Side-chain changes in a minibinder against a Littorina saxatilis C-type lectin domain-containing protein

The starting design was a helical minibinder of 86 residues, and its target was a C-type lectin domain-containing protein from Littorina saxatilis. All structures and binding outcomes described here were predicted by computer, and none came from an experiment.

Target sequence: MRLGLLTVGLLLPMIDSGVNARRCPDSWTRSGSKCFALVRDKQHWPEAQMTCEVLGGDLAVISNSVENRVVGNMLAVTGTAEAWIGLHDLLTERHFVWRKTNRVPTYTNWNDNQPDNWKGIEHCVTMRRSQKWNDVRSSASLPFVCETGQ

Starting binder sequence: DDEEVISEIIIKAFAIRLIELKKNGEFTQANVDNAYKLAQKKAKEYAEENGIDPDDFYFDEMEIRIRTARRMKYFFYDEDEIKKLQ

Predicted structure:
Amino acid sequence: MRLGLLTVGLLLPMIDSGVNARRCPDSWTRSGSKCFALVRDKQHWPEAQMTCEVLGGDLAVISNSVENRVVGNMLAVTGTAEAWIGLHDLLTERHFVWRKTNRVPTYTNWNDNQPDNWKGIEHCVTMRRSQKWNDVRSSASLPFVCETGQ
Amino acid sequence: DDEEVISEIIIKAFAIRLIELKKNGEFTQANVDNAYKLAQKKAKEYAEENGIDPDDFYFDEMEIRIRTARRMKYFFYDEDEIKKLQ
């Protein structure tokens, strides 16, 4: 713990005046009032959601272009080609909702020709390193992005 | 070694409590975080009882939670849903 504390200690002077937000847990990246973490362990989408819940959160909700860029940059710096986010149409085909909130997205960043809903089967959504979204079968084994709130 | 024993105590205690929370419909962020704190406390008590200084070890909380989630998946996923993923 001492080496970890020293690393955090080097950052503490910049954070001490943080009136508007709590710090994210170690290894999480802040975006506004949210914290995001990339889990590079590859899992099927339902398993990834459970893992996020064990981490204290949910699969990521991407509510705006700033959050999309933050998550996309996390993929880029780690060399991650594609990762699950919390959007899916598993309950009603072609009706994508965020797993955490059960709401239809107001912000989207679909890749060209996406969602394609291949064969009309249930799909979940990934973000690619390009920062664009794809719909992919929930059975694909991929890294994933979790979020937790303040 | 002592590090592995202590981390295993954390993982097992955390997993057991999480399984109980899931079965009872109480799997909330607050209860999950509290379950982790209680698992750490149990491991600290073990370390103290066995002459092990818990400050000699660093445990990445995120890594421990991921390892715990893996342990639990056998007990949480519906076998029929898992088969559909195959």

The binder's third helix lay against the target helix carrying E47, M50, T51, E53, V54 and L55. Binder residues F14, L18, V32, R65, A69 and M72 gathered around target V54, and R65 also hydrogen-bonded to its backbone. Binder K22 and R70 formed salt bridges with target E53 and D41, respectively. Each design below was made from the best one so far, called the template, and all substitutions were in the binder.

1. With K22R+A69F+K73R, the binder was predicted to hold the target far less firmly. In the template, binder A69 sat against target T51 and V54, and binder K73 hydrogen-bonded to target Q43. The variant had no reliable pose. A phenyl ring may have crowded the target helix, although either arginine could have contributed.

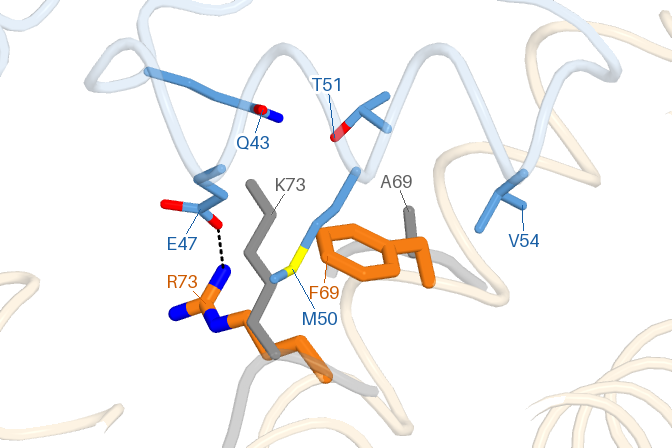
A69F and K73R near target Q43, E47, T51 and V54, with old side chains gray, new ones orange and target residues blue. In every panel, a dashed line is a polar contact in that particular model; only those that persist from model to model count as bonds in the text.

2. R65I+A69W+K73Y likely made a much looser binder than the template. Isoleucine could not supply arginine's hydrogen bond to the backbone of target V54, and tryptophan put two fused rings where a methyl group had been. Either might explain why no convincing complex emerged.

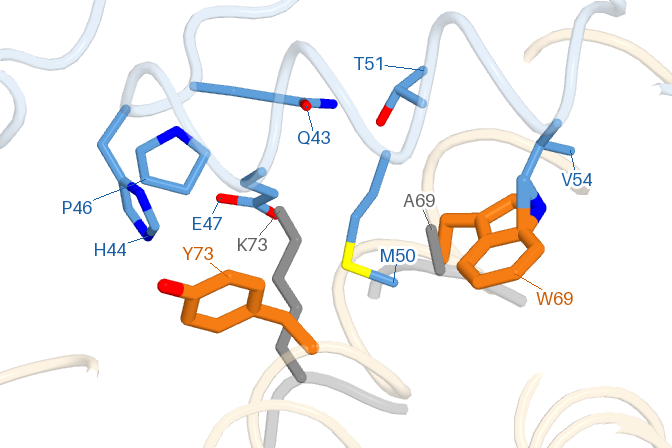
K73Y and A69W near target Q43, E47, M50, T51 and V54.

3. As a result of Q29L+R65M+K73L, predicted affinity fell sharply. The old side chains had hydrogen-bonded to the target: Q29 to G56 and T148, R65 to V54, and K73 to Q43. Their nonpolar replacements could not do the same, but the pose was uncertain and no single loss could be blamed.

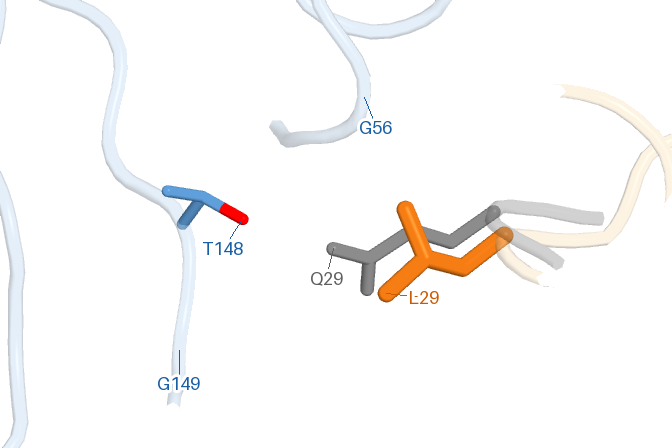
Q29L, overlaid on the template's pose, near target G56, T148 and G149.

4. Judged against the template, the A69I+E81V design's modelled hold was far looser. Binder E81, in the fourth helix, had made no lasting contact. Although the variant could not be placed reliably, the likelier cause was a branched isoleucine intruding on target T51 and V54.

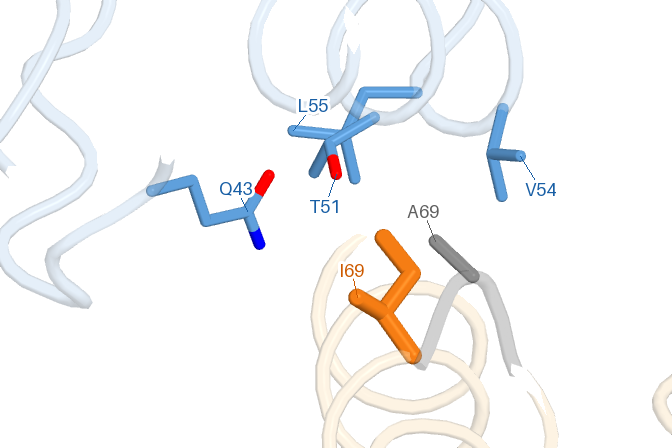
A69I near target Q43, T51, V54 and L55.

5. With F27W+R70D+Y77F, the binder was expected to grip much less firmly. Binder F27 and Y77 had rested on target E53 and E47, while R70 had paired with target D41. Aspartate at position 70 would set one acid against another, a plausible but unproven reason that no clear binding arrangement remained.

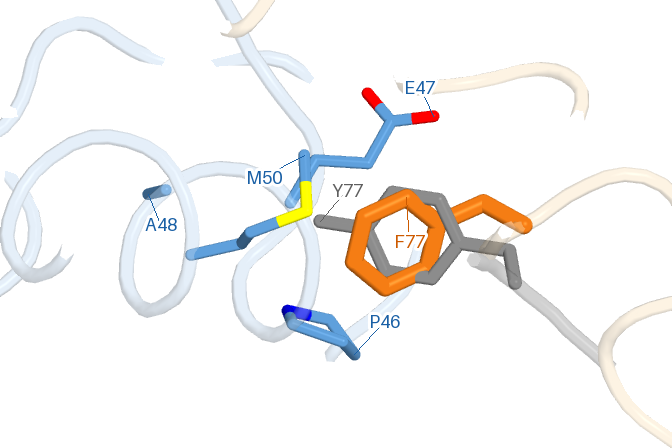
Y77F near target P46, E47, A48 and M50.

6. M62F+Y77K made the binder tighter in the prediction. In the third helix, M62 had only grazed the target, whereas F62 settled against target S27, W28, A37 and L55. The flat ring probably filled this largely nonpolar patch better, though its effect was not isolated. Binder K77 gave up tyrosine's contact with target E47, the pose shifted, and the hydrogen bonds to target T148 and Q43 disappeared. This design became the template.

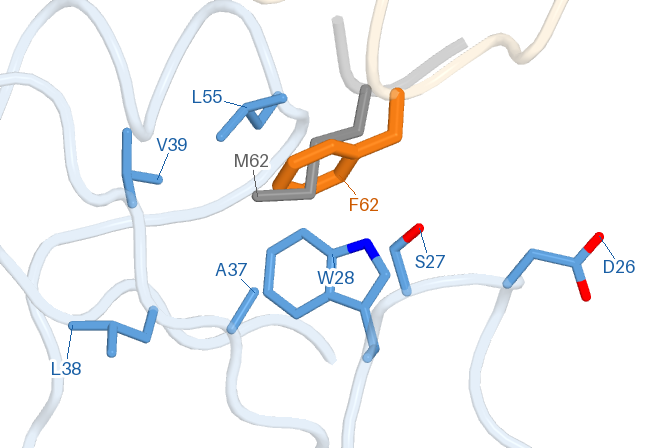
M62F near target S27, W28, A37, V39 and L55.

7. Following F62W+Q86T, computed affinity dropped steeply. The binder's terminal Q86 had merely brushed target L90, while F62 had been well seated beside target W28 and L55. Tryptophan may have been too large for that patch, but there was no trustworthy pose to confirm it.

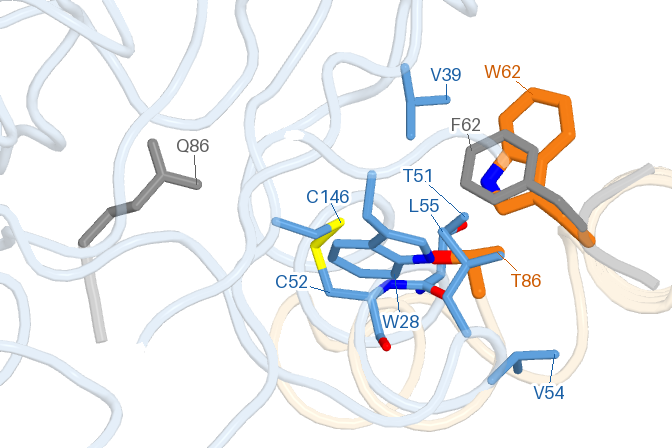
F62W and Q86T, overlaid on the template's pose, with target W28, V39, T51 and L55.

8. Compared with the template, the I16L+K22Y+F76L design had a firmer predicted hold. Binder position 22, in the first helix, traded its salt bridge with target E53 for a light touch on target M50. Binder L76 lay against that methionine as phenylalanine had, and position 16 made no steady contact before or after. The hydrogen bond from binder Q29 moved along the target backbone from G56 to G57. These contacts did not clearly explain the gain. All three substitutions were carried forward.

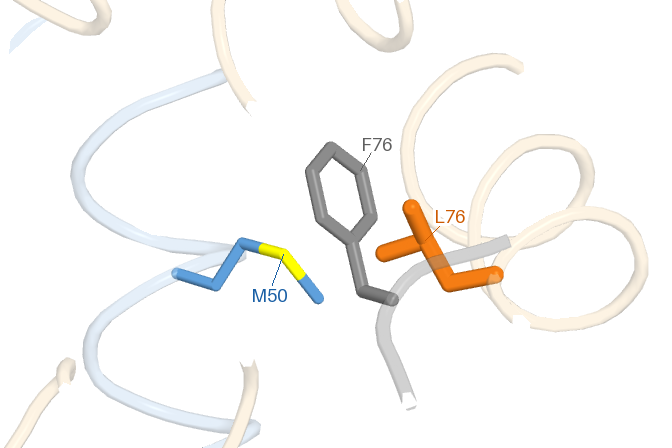
F76L beside target M50.

9. With R65Y+A69Q+K73R, the modelled binder held on far less firmly. Binder K73 had by now formed a salt bridge with target E47, which arginine could in principle preserve. The lack of a settled pose more plausibly reflected losing R65 or enlarging A69, both against target V54.

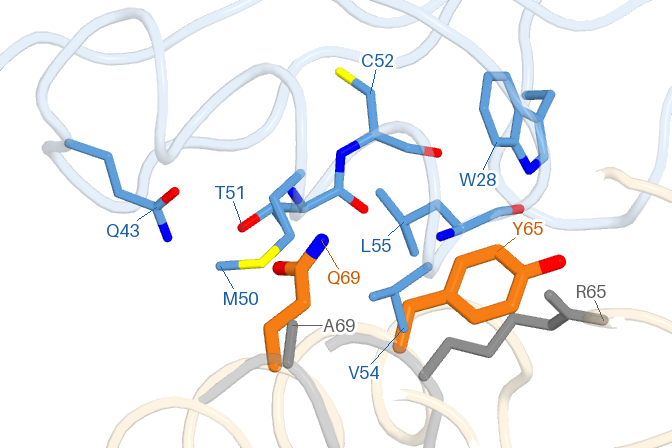
R65Y and A69Q, overlaid on the template's pose, near target T51, V54 and L55.

10. F62V+R65Y+A69S was predicted to give a much looser binder. No dependable pose emerged. Valine would cover less of the patch around target W28, tyrosine would alter the backbone contact at target V54, and serine would bring a hydroxyl beside nonpolar surface. Their effects could not be separated.

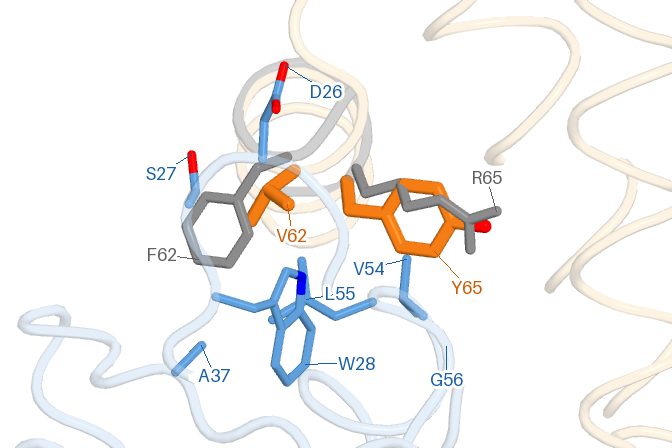
F62V and R65Y, overlaid on the template's pose, near target W28, A37, V54 and L55.

11. As a result of F62L+A69L+Q86V, expected affinity decreased greatly. Binder Q86 had made a backbone hydrogen bond to target R99, whose fate the uncertain pose left open. The leucines removed a ring beside target W28 and added bulk beside target T51, and either may have spoiled the fit.

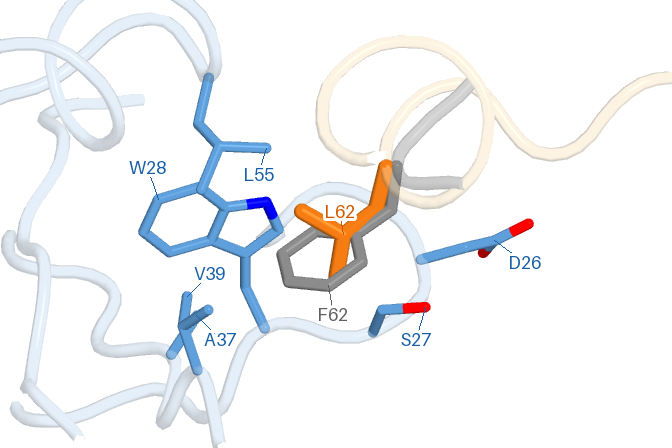
F62L, overlaid on the template's pose, near target S27, W28, A37 and L55.

12. Against the template, the F14L+F62L+L85H design's computed hold was much weaker. Binder L85 had only skimmed target W45, whereas F14 had leaned on target V54 and F62 on the target's W28 patch. Shrinking both aromatic side chains perhaps left too little contact to define a pose.

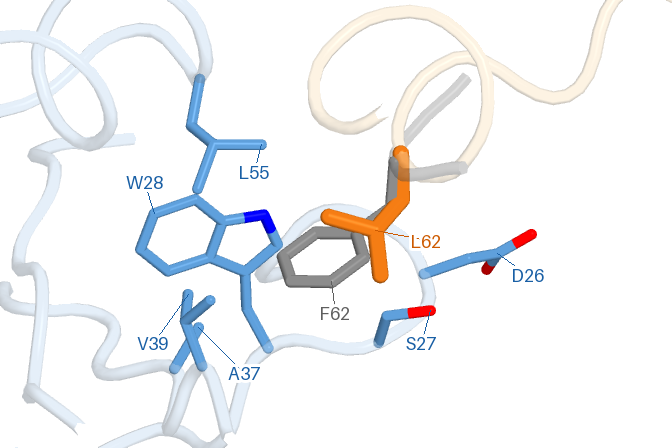
F62L, overlaid on the template's pose, with target D26, W28, V39 and L55.

13. With P54I+D60S+K73L, the binder was predicted to hold the target more firmly. L73 lost lysine's salt bridge but still lay against target E47 and now also against target M50. Leucine plausibly suited the methionine and the glutamate's carbon stem. Binder loop residues I54 and S60 made no persistent contact, yet could have helped indirectly, and Q29 lost its hydrogen bond to target G57. This design became the template.

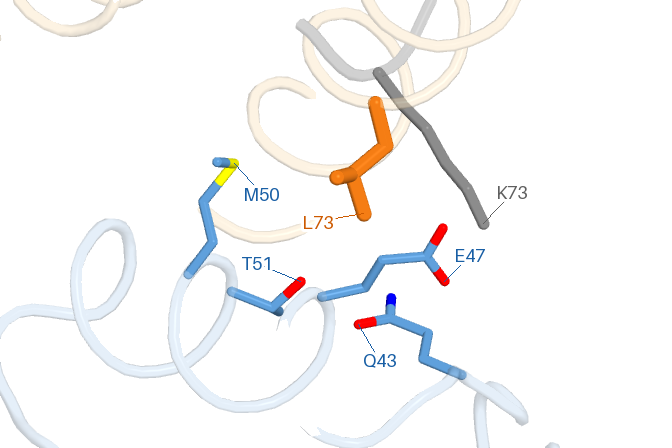
K73L near target Q43, E47, M50 and T51.

14. L18Q+Q29K+L73I likely made the binder looser than the template. The pose shifted, and binder I73 kept target E47 but lost target M50, while binder M72 moved from that methionine to target V54. Binder Q18 set a polar side chain against the same valine, and K29 scarcely reached target G56. Poorer nonpolar coverage may have caused the decline.

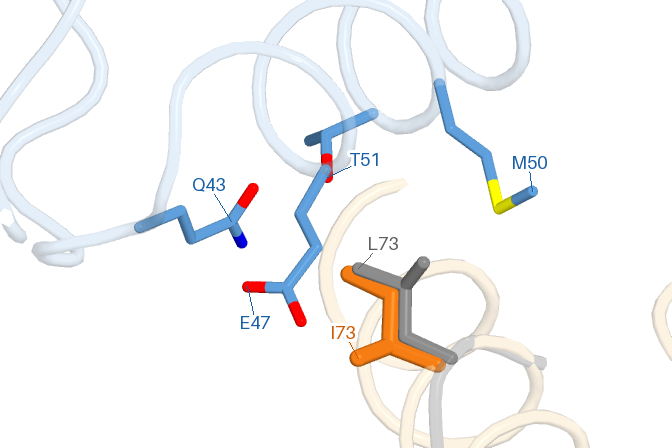
L73I, with the template overlaid on the new pose, near target E47, M50 and T51.

15. After Y22F+A69L+L73F, predicted affinity fell a long way. Binder Y22 and L73 had both contacted target M50, but their replacements could not be positioned with confidence. As in earlier designs, a larger residue at position 69 may have clashed with target T51 and V54.

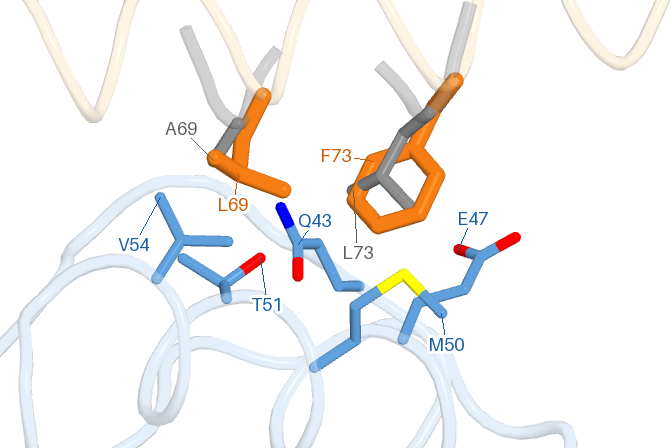
L73F and A69L near target E47, M50, T51 and V54.

16. Judged against the template, the A15M+E79P design's modelled hold was about the same. Neither position engaged the target steadily, before or after. Elsewhere, binder Q29 regained its hydrogen bond to target G56, while binder I66 and M72 lost contact with target V39 and M50. The template was kept.

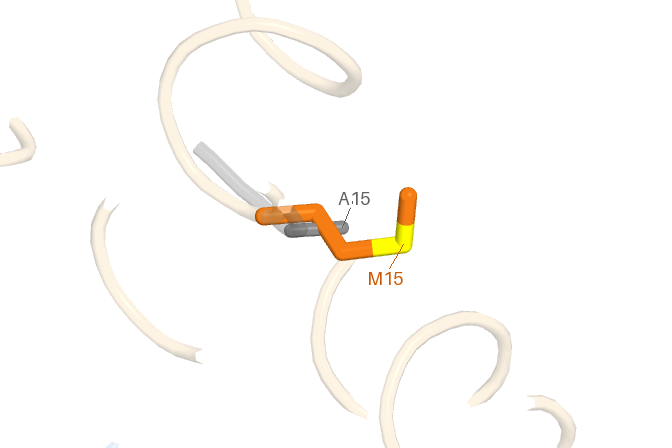
A15M, with no target residue near enough to be drawn.

17. With Y22F+R65D, the binder was expected to hold far less firmly. Phenylalanine removed only a hydroxyl from the ring beside target M50. Aspartate, being short and negative, could not donate arginine's hydrogen bond to the backbone of target V54, making it the likelier reason that no credible pose remained.

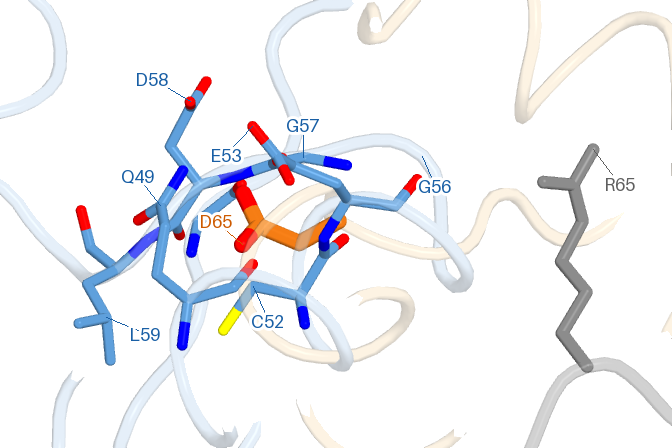
R65D, overlaid on the template's pose, with target E53, G56, D58 and E147.

The best overall was design 13, predicted to bind far better than the start, with a confidently modelled interface. It carried I16L+K22Y+P54I+D60S+M62F+K73L+F76L+Y77K.

Final binder sequence: DDEEVISEIIIKAFALRLIELYKNGEFTQANVDNAYKLAQKKAKEYAEENGIDIDDFYFSEFEIRIRTARRMLYFLKDEDEIKKLQ

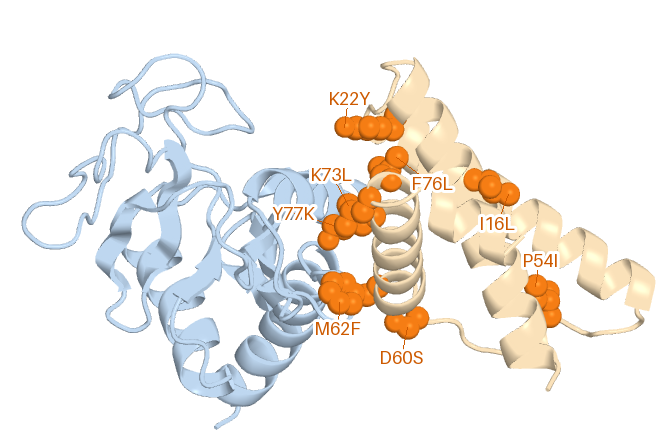
The final complex, with the target pale blue, the binder pale orange and side chains that differ from the start as orange spheres.

The predictions favored an interface carried by the binder's third helix: phenylalanine at 62 against target W28, A37 and L55, arginine at 65 reaching the backbone of target V54, and a small alanine at 69 against target T51 and V54. They also favored nonpolar cover for target M50, supplied by binder Y22, F27, M72, L73 and L76. The best design retained binder F14, L18 and V32 around target V54, binder I66 on target V39 and L55, and polar links from binder Y58 and R70 to target D26 and D41. The salt bridges from binder positions 22 and 73 were dispensable.

The predictions disfavored every design that enlarged A69, replaced F62 or R65, or reversed the charge of R70. Because substitutions always came in groups, each of these preferences remained an inference.